The target is a bacterial protein of the DUF739 family, possibly a single domain of it, and the binder is a 125-residue nanobody.

Target sequence: MINVLKLKARLKEKDLTQVELAKKMGIDPATLNKKLNNELGETLKVAEAQMMKEILEIPNSEVIEYFFK

Starting nanobody: QVQLQESGGGLVQAGGSLRLSCTTSGFTEDIAILSWFRQAPGEEREFVGAILNIGDVTYYADSVKGRFTISRDNAKNTFYLQMNSLKTEDTAVYYCAASLEFGSLRDPNSEFYYWGQGTQVTVSS

Backbone model:
């Protein structure tokens, strides 16, 4: 389960909006919003999580804190 | 069909080492989580450790930290549990598991896990 609060804080640190993140990931912003808010059982796929880590420059030491609450 | 198969279980003396392997096949999507669980008689299945398909990050239960190491060889579709400094309380059936989703790391009851059949590890004093 994604730590939404930590992810939103990271977006602010990187001067990215959620819409800009979705655009960089190549997915629909509404779909990303559902995944980030854990709506309707939506979860990240492997490729989406890997892109998110790369775009937000999340270090390996913090991966558990972002992707497993 | 999706399959996971454990191997490498057996009898070992306390203080000894053992390496378990889990071979995966039949997956059509990338696996997000490769995990080891264990179950002693009369106990619930408990999380041992995992390797994530994001940065190859590993995570371990407190009871095995520093003694157990997980690694993988993607060319062989295999991941491993290296168990060192084994104790009698490590005696259990060890299960490998795979999830296509990141949300269920430590939960043995998650419907998203695919399971192997288990391999017995017995640690004698």
């Amino acid at each position: 389960m994604i730590n939404v609060l930590k992810l939103k804080a990271r977006l602010k640190e990187k001067d990215l909006t959620q819409v800009e993140l979705a655009k960089k990931m190549g997915i629909d912003p509404a779909t990303l919003n559902k995944k980030l808010n854990n709506e309707l059982g939506e979860t990240l796929k492997v490729a989406e999580a890997q892109m998110m880590k790369e775009i937000l420059e999340i270090p390996n030491s913090e991966v558990i804190e972002y992707f497993f609450k | 069909q999706v399959q996971l198969q454990e191997s490498g279980g057996g009898l070992v003396q306390a203080g000894g080492s053992l390496r378990l392997s889990c071979t995966t096949s039949g997956f059509t999507e990338d696996i997000a989580i490769l995990s080891w669980f264990r179950q002693a008689p009369g106990e619930e299945r408990e999380f041992v450790g995992a390797i994530l398909n994001i940065g190859d990050v590993t995570y371990y239960a407190d009871s095995v930290k520093g003694r157990f190491t997980i690694s993988r060889d993607n060319a062989k579709n295999t991941f491993y549990l290296q168990m060192n400094s084994l104790k009698t309380e490590d005696t259990a059936v060890y299960y490998c598991a795979a999830s296509l989703e990141f949300g269920s790391l430590r939960d043995p009851n998650s419907e998203f896990y695919y399971w192997g059949q288990g391999t017995q590890v017995t640690v004698s004093s």

The site lies mainly in the target's C-terminal portion. Helices supply the hydrophobic residues V46, A49, V63, I64 and F67, and the tail adds F68, with polar K45, Q50, K53 and N60 nearby. All three of the nanobody's binding loops, CDR1 to CDR3, reach this surface.

Residues are numbered sequentially along each chain, without an antibody numbering scheme, and every substitution is in the binder. All structures and outcomes here come from computation, not from measurement. Each variant is built on and compared with the running best, initially the starting nanobody.

## Variant 1: S104R

S104 in CDR3 makes no steady contact with the target. What does S104R do?

Prediction: The variant is about level with the start and is set aside. Despite its reach, arginine finds no lasting partner either, which probably explains the tie.

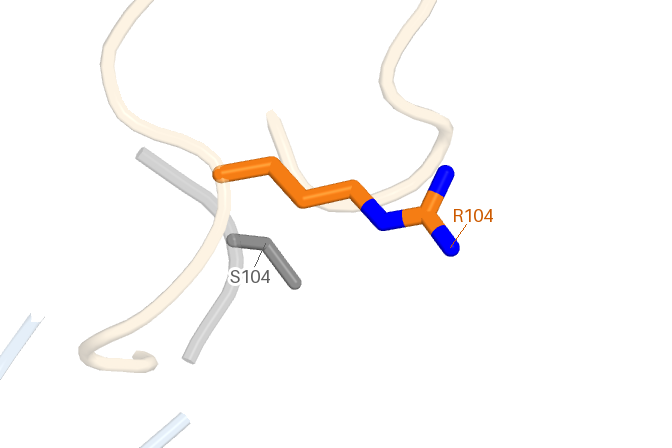
S104R, with no target residue near enough to draw; close-ups show the old side chain in gray, the new one in orange and target residues in blue. Dashes in these pictures mark polar contacts in a single prediction; the description keeps to bonds found in a majority of the models.

## Variant 2: E29G+R106N

E29 in CDR1 grazes the target's K45, and R106 in CDR3 grazes its K69. What happens when E29G+R106N removes both charges?

Prediction: Little changes, and the start remains the running best. Neither new residue holds a target contact, while the binder's F102 picks up target L44. The two charges seem to contribute little.

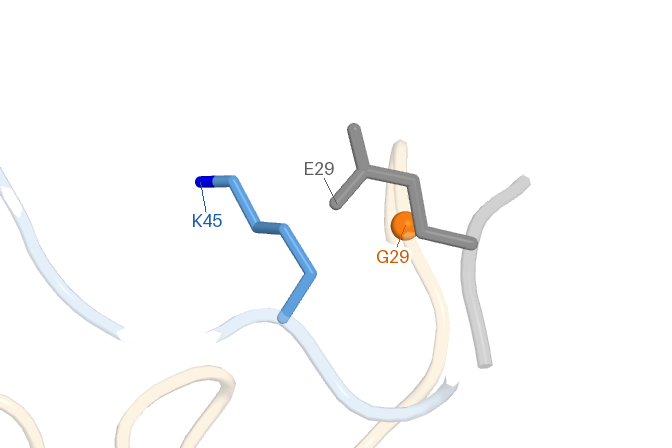
E29G beside target K45.

## Variant 3: L52I+F102D

L52 in CDR2 rests against target I64 and F68, and F102 in CDR3 against target V46, A49 and F68. How does L52I+F102D fare?

Prediction: It is a far poorer predicted binder and is dropped. I52 keeps only F68, and D102 exchanges the ring's hydrophobic partners for target K45. A carboxylate is costly to bury, making F102D the likelier cause, though the substitutions are not separated here.

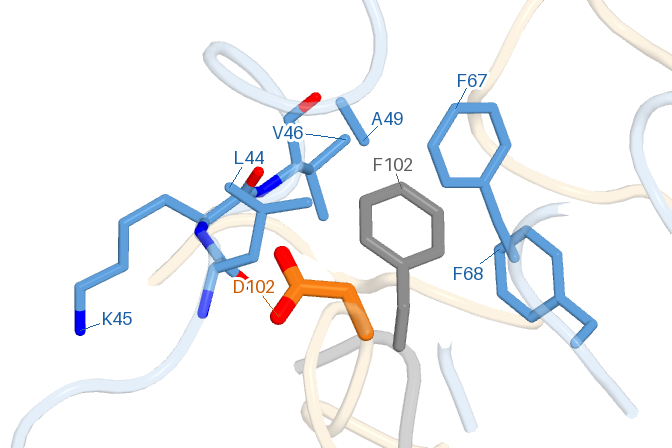
F102D among target L44, K45, V46, A49, F67 and F68.

## Variant 4: L52V

L52V shortens the CDR2 side chain lying on target I64 and F68. Does one carbon matter?

Prediction: This variant comes out ahead and becomes the running best. V52 keeps both partners, while the binder's Y59 loses touch with I64. The contacts do not explain the gain; valine may simply fit the space more easily.

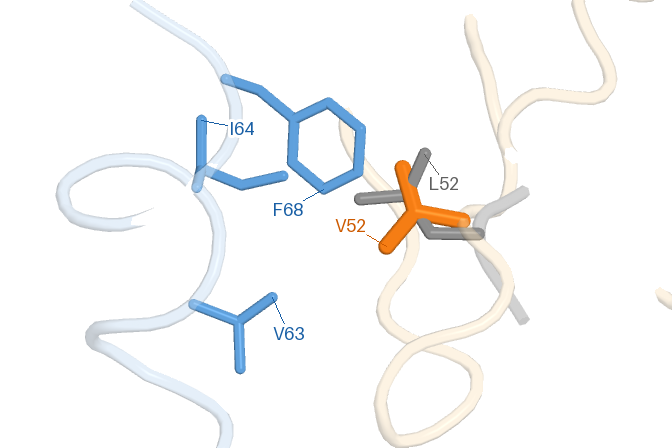
L52V with target V63, I64 and F68.

## Variant 5: D30Y+N53T

D30 in CDR1 and N53 in CDR2 both touch target V46, and N53 makes a backbone hydrogen bond to target Q50. What follows from D30Y+N53T?

Prediction: The pair comes out behind and is not kept. Y30 reaches target V46 and A47, but T53 only brushes V46 and lacks the hydrogen bond. The binder's V52 also loses target I64, and its I54 loses target F67. Looser CDR2 packing may outweigh whatever the tyrosine adds.

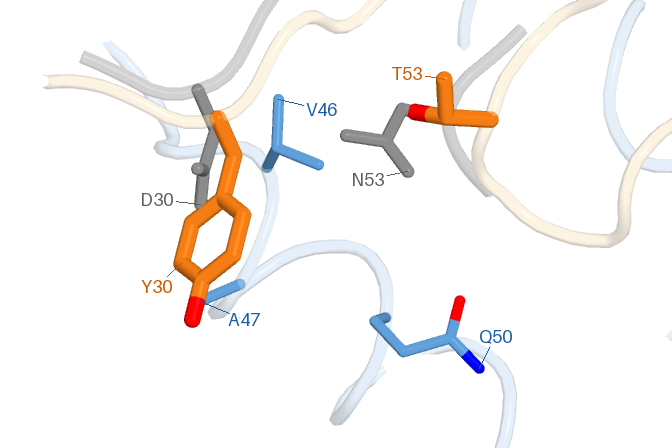
D30Y+N53T near target V46, A47 and Q50.

## Variant 6: I54V+F102L

I54 in CDR2 sits against target A49, K53, V63 and F67, while F102 covers target L44, V46, A49 and F68. What if I54V+F102L trims both?

Prediction: The result is a better predicted binder, and both substitutions carry forward. Each keeps its old partners, with V54 adding target F68 and L102 adding target I2. The backbone hydrogen bond to target Q50 passes from the binder's N53 to G55, and Y59 regains target I64. Smaller hydrophobic groups may let the loops settle closer, though neither can be credited alone.

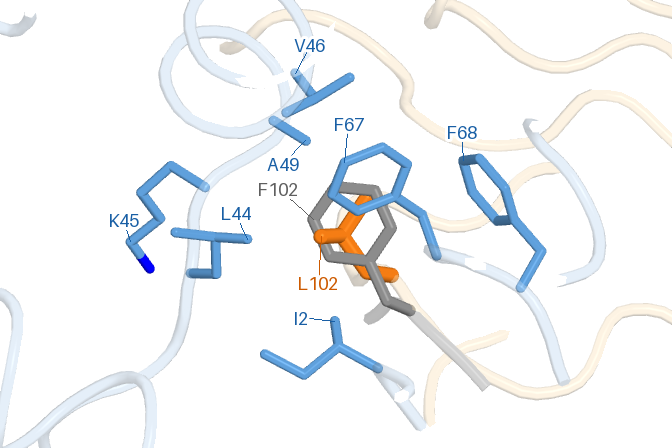
F102L among target I2, L44, K45, V46, A49, F67 and F68.

## Variant 7: G55R+L102H

G55 in CDR2 now bonds to target Q50 through its backbone, and L102 contacts target I2, L44, V46, A49 and F68. Where does G55R+L102H land?

Prediction: Far behind the running best, so it is discarded. The nanobody cannot be placed reliably on the target, leaving no contacts to interpret. Arginine may crowd the space glycine occupied, and polar histidine may suit the hydrophobic patch poorly.

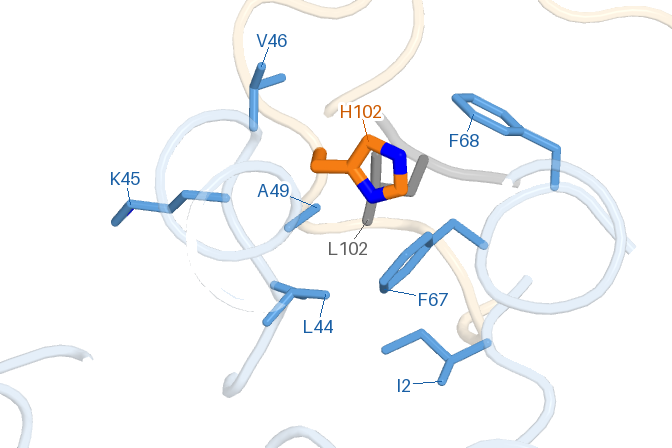
L102H with target I2, L44, K45, V46, A49, F67 and F68.

## Variant 8: L102F+G103V

Next to L102 in its hydrophobic patch, G103 lightly brushes target M1, F67, F68 and K69. What does L102F+G103V do to CDR3?

Prediction: It is roughly a tie, and the running best stands. F102 retains leucine's partners, adds target K45 and F67, and forms a backbone hydrogen bond with M1. V103 only skims M1 and F68. A longer list of contacts need not mean better predicted binding.

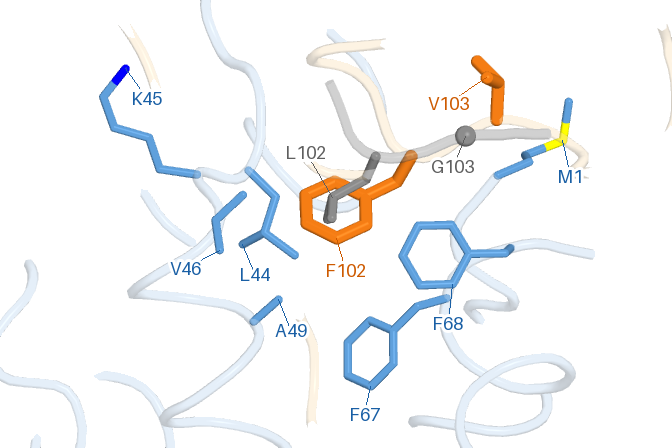
L102F+G103V with target M1, L44, K45, V46, A49, F67 and F68.

## Variant 9: V52L+L102F

V52 touches target I64 and F68, and L102 spans the patch from target I2 to F68. What happens when V52L+L102F restores both starting residues?

Prediction: This is a poorer predicted binder and is dropped. L52 has the same partners as valine. F102 gains target F67 and a backbone bond with target M1 but loses I2, L44 and F68, and the binder's V54 loses F68 too. The two larger side chains may compete for room around that ring.

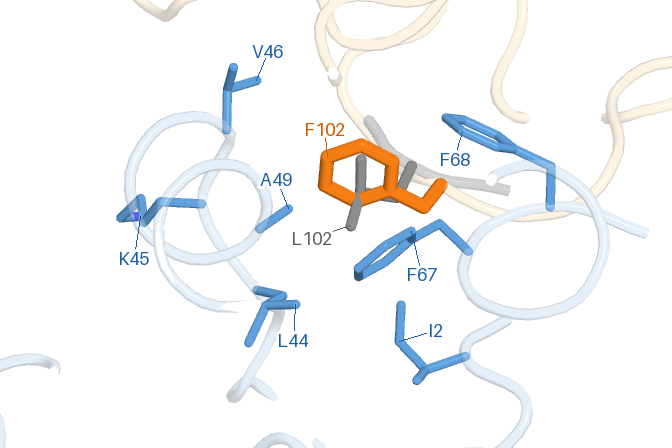
L102F beside target I2, L44, K45, V46, A49, F67 and F68.

## Variant 10: I33W

I33 in CDR1 leans on target F68. How does I33W, which puts one aromatic group beside another, compare?

Prediction: It comes out far behind, and isoleucine stays. W33 still touches F68 and gains no other partner, so the contacts alone do not explain the drop. Tryptophan is plausibly too bulky where all three loops converge.

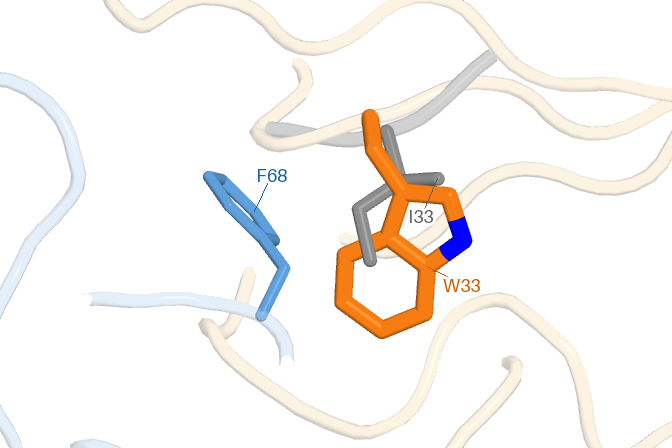
I33W next to target F68.

## Variant 11: I33V+G103V

I33 contacts target F68, while G103 only grazes target M1 and the last residues of that chain. What comes of I33V+G103V, shrinking one and enlarging the other?

Prediction: The pair is a better predicted binder and becomes the running best. V33 keeps F68. The backbones of L102 and V103 both hydrogen-bond with that of M1, while the binder's S104 bonds to the backbone of target K69 and its L105 pairs backbone to backbone with F68.

CDR3 now holds both ends of the target chain, perhaps because valine restricts a loop that glycine left flexible. G103V brought no gain alongside L102F, however, so its neighbours or the smaller residue at 33 may matter too.

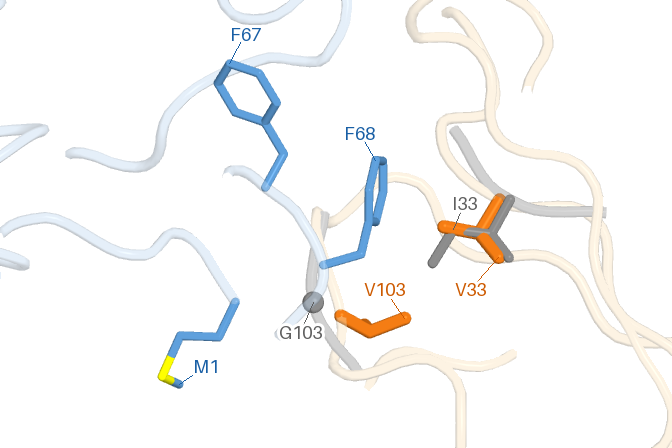
I33V+G103V with target M1, F67 and F68.

## Variant 12: S104R

S104 now has a hydrogen bond to the backbone of target K69. What does S104R do in this setting?

Prediction: The two designs are about even, and serine stays. R104 lies along target M1 and K69 without that bond, while the binder's L102 trades target I2 for A49. The gains and losses may cancel.

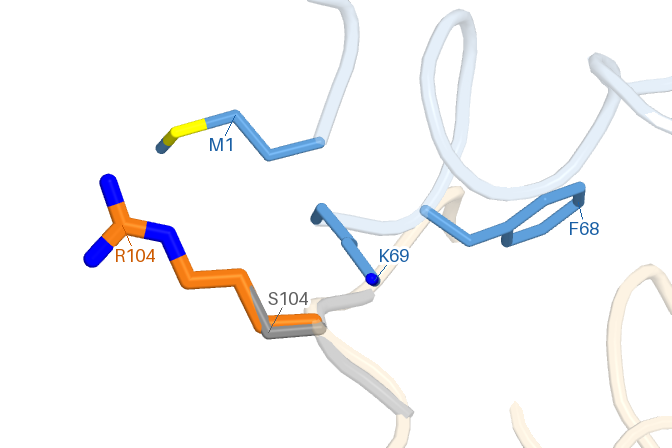
S104R near target M1, F68 and K69.

## Variant 13: Y59V+L105W

Y59 in CDR2 touches target I64. L105 in CDR3 rests on I64 and F68, and bonds to the latter's backbone. How does Y59V+L105W perform?

Prediction: It falls behind the running best and is set aside. V59 has no steady contact, and W105 only skims its two neighbours, without the bond. The binder's V57 also loses I64. Uncovering that hydrophobic target residue is a likely cost.

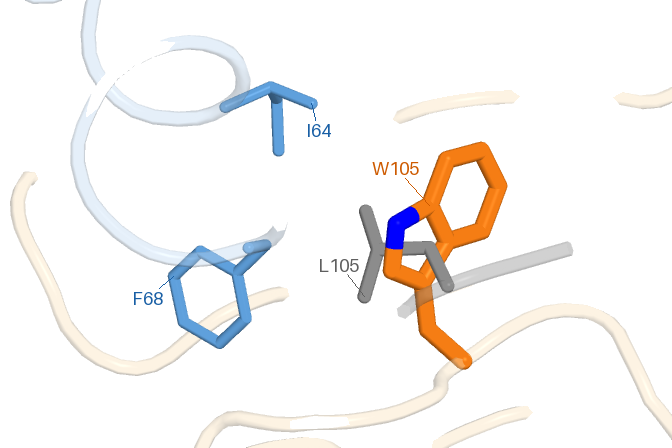
L105W beside target I64 and F68.

## Variant 14: L105S

L105S alone puts a small polar group where leucine meets target I64 and F68. What is the effect?

Prediction: Serine makes a poorer predicted binder, so leucine remains. S105 keeps neither the packing nor the backbone bond. Leucine's side chain probably both covers the hydrophobic surface and holds the backbone in position.

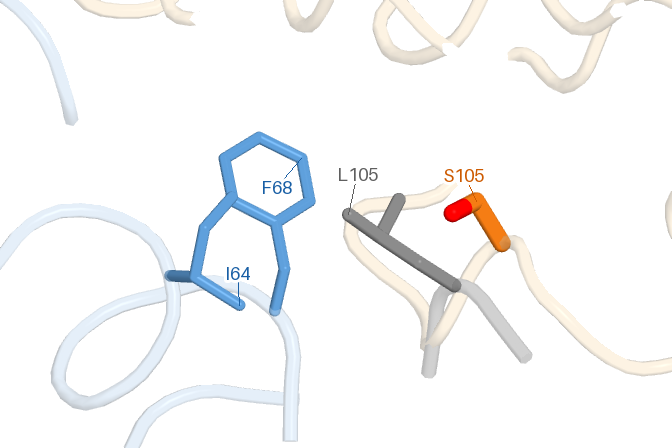
L105S with target I64 and F68.

## Variant 15: L102F+S110N

L102 contacts target I2, L44, V46 and F68 and bonds to the backbone of target M1. S110, further along CDR3, has no steady partner. What does L102F+S110N change?

Prediction: Predicted binding is much the same, and neither substitution is kept. F102 preserves those contacts and adds target K45, A49 and F67, while N110 stays unengaged. The binder's A32 loses V46 and its V54 loses F68, so the ring may gain at its neighbours' expense.

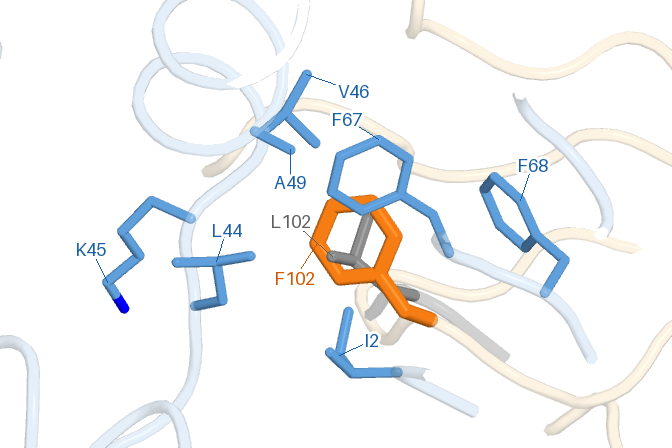
L102F amid target I2, L44, K45, V46, A49, F67 and F68.

## Variant 16: N53S+L102F

N53 lies against target V46, which also belongs to the patch under L102. How does N53S+L102F turn out?

Prediction: The variant comes out behind and is dropped. S53 only brushes target V46 and Q50, and the binder's L105 loses its backbone bond with target F68. F102 makes the same contacts as in the previous tie, which points to the shorter residue at 53 as the probable cause.

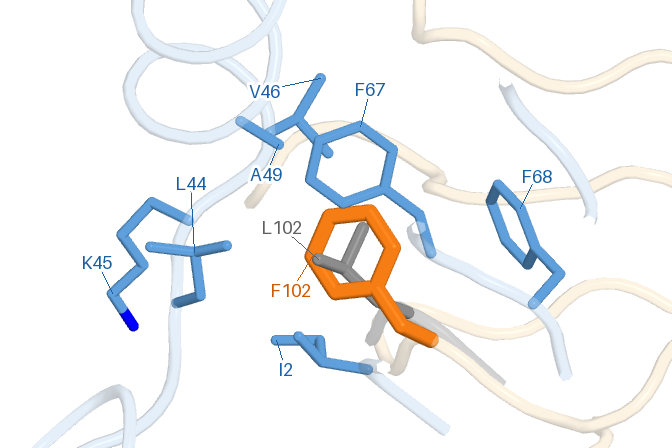
L102F shown with target I2, L44, K45, V46, A49, F67 and F68.

## Variant 17: V52M+L102F

V52 sits on target I64 and F68, sharing F68 with L102. What happens with the longer, flexible methionine in V52M+L102F?

Prediction: It is a poorer predicted binder, and the running best holds. M52 reaches the same partners as valine, and F102 again adds target K45, A49 and F67. Since L102F was tolerated alongside S110N, extra length at 52 is the likelier problem.

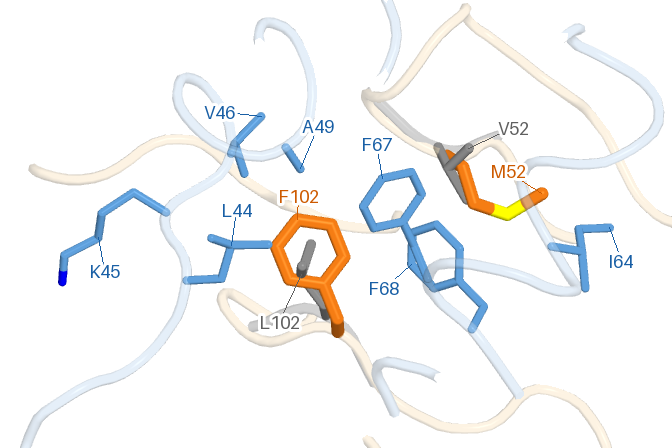
V52M+L102F with target L44, K45, V46, A49, I64, F67 and F68.

## Variant 18: V52L+V54I

V52 meets target I64 and F68, and V54 meets target A49, K53, V63, F67 and F68. What if V52L+V54I returns a carbon to each?

Prediction: The pair comes out behind and is not kept. L52 retains its partners, while I54 swaps A49 for target V46. The binder's L105 loses its backbone bond with F68, suggesting that added bulk in CDR2 disturbs the seating of CDR3.

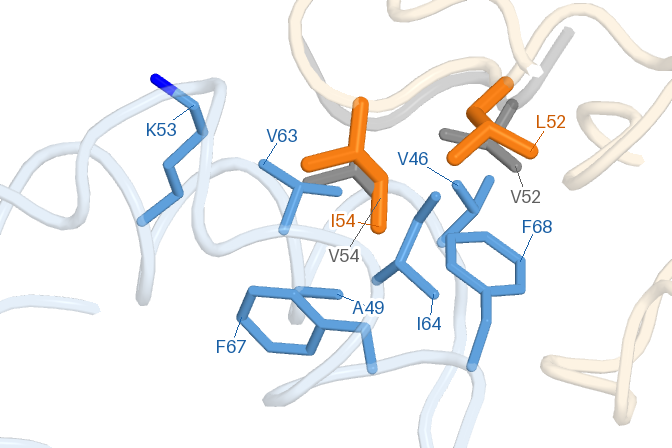
V52L+V54I with target V46, A49, K53, V63, I64, F67 and F68.

## What this target wants

The overall best is variant 11, which carries I33V+L52V+I54V+F102L+G103V. It is a far better predicted binder than the start, with a confidently modelled interface.

Final nanobody: QVQLQESGGGLVQAGGSLRLSCTTSGFTEDIAVLSWFRQAPGEEREFVGAIVNVGDVTYYADSVKGRFTISRDNAKNTFYLQMNSLKTEDTAVYYCAASLELVSLRDPNSEFYYWGQGTQVTVSS

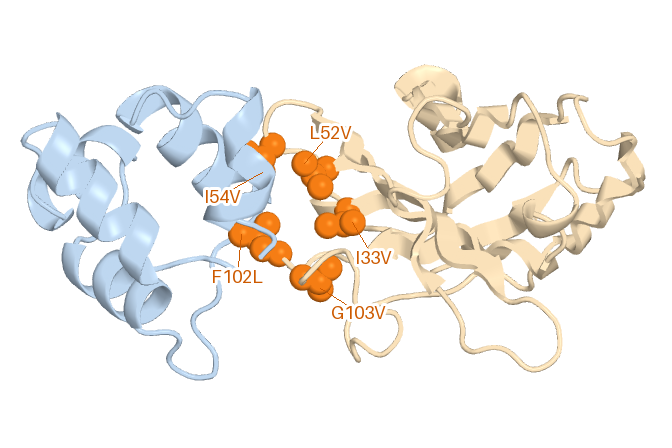
The final complex, with the target in pale blue, the binder in pale orange and side chains that differ from the start as orange spheres.

The predictions favor compact hydrophobic side chains around target F68, which the binder's V33, V52, V54, L102 and L105 all touch. Valine suits 33, 52 and 54, although only the gain at 52 comes from a single substitution. Position 102 favors leucine, with phenylalanine tolerated in some combinations. Leucine at 105 joins V57 and Y59 in covering target I64, while the binder's A32 and N53 cover target V46.

Around that core, the favored hydrogen bonds involve backbone: binder G55 to target Q50, L102 and V103 to target M1, S104 to target K69, and L105 to target F68. The changes tried at binder positions 29, 104, 106 and 110 make little apparent difference.

The predictions argue against tryptophan at 33, longer side chains at 52 and serine at 105. On the less direct evidence of paired substitutions, they also disfavor polar or charged residues at 102, serine or threonine at 53, arginine at 55, and valine at 59 together with tryptophan at 105. On this surface they reward a close hydrophobic fit more than added bulk.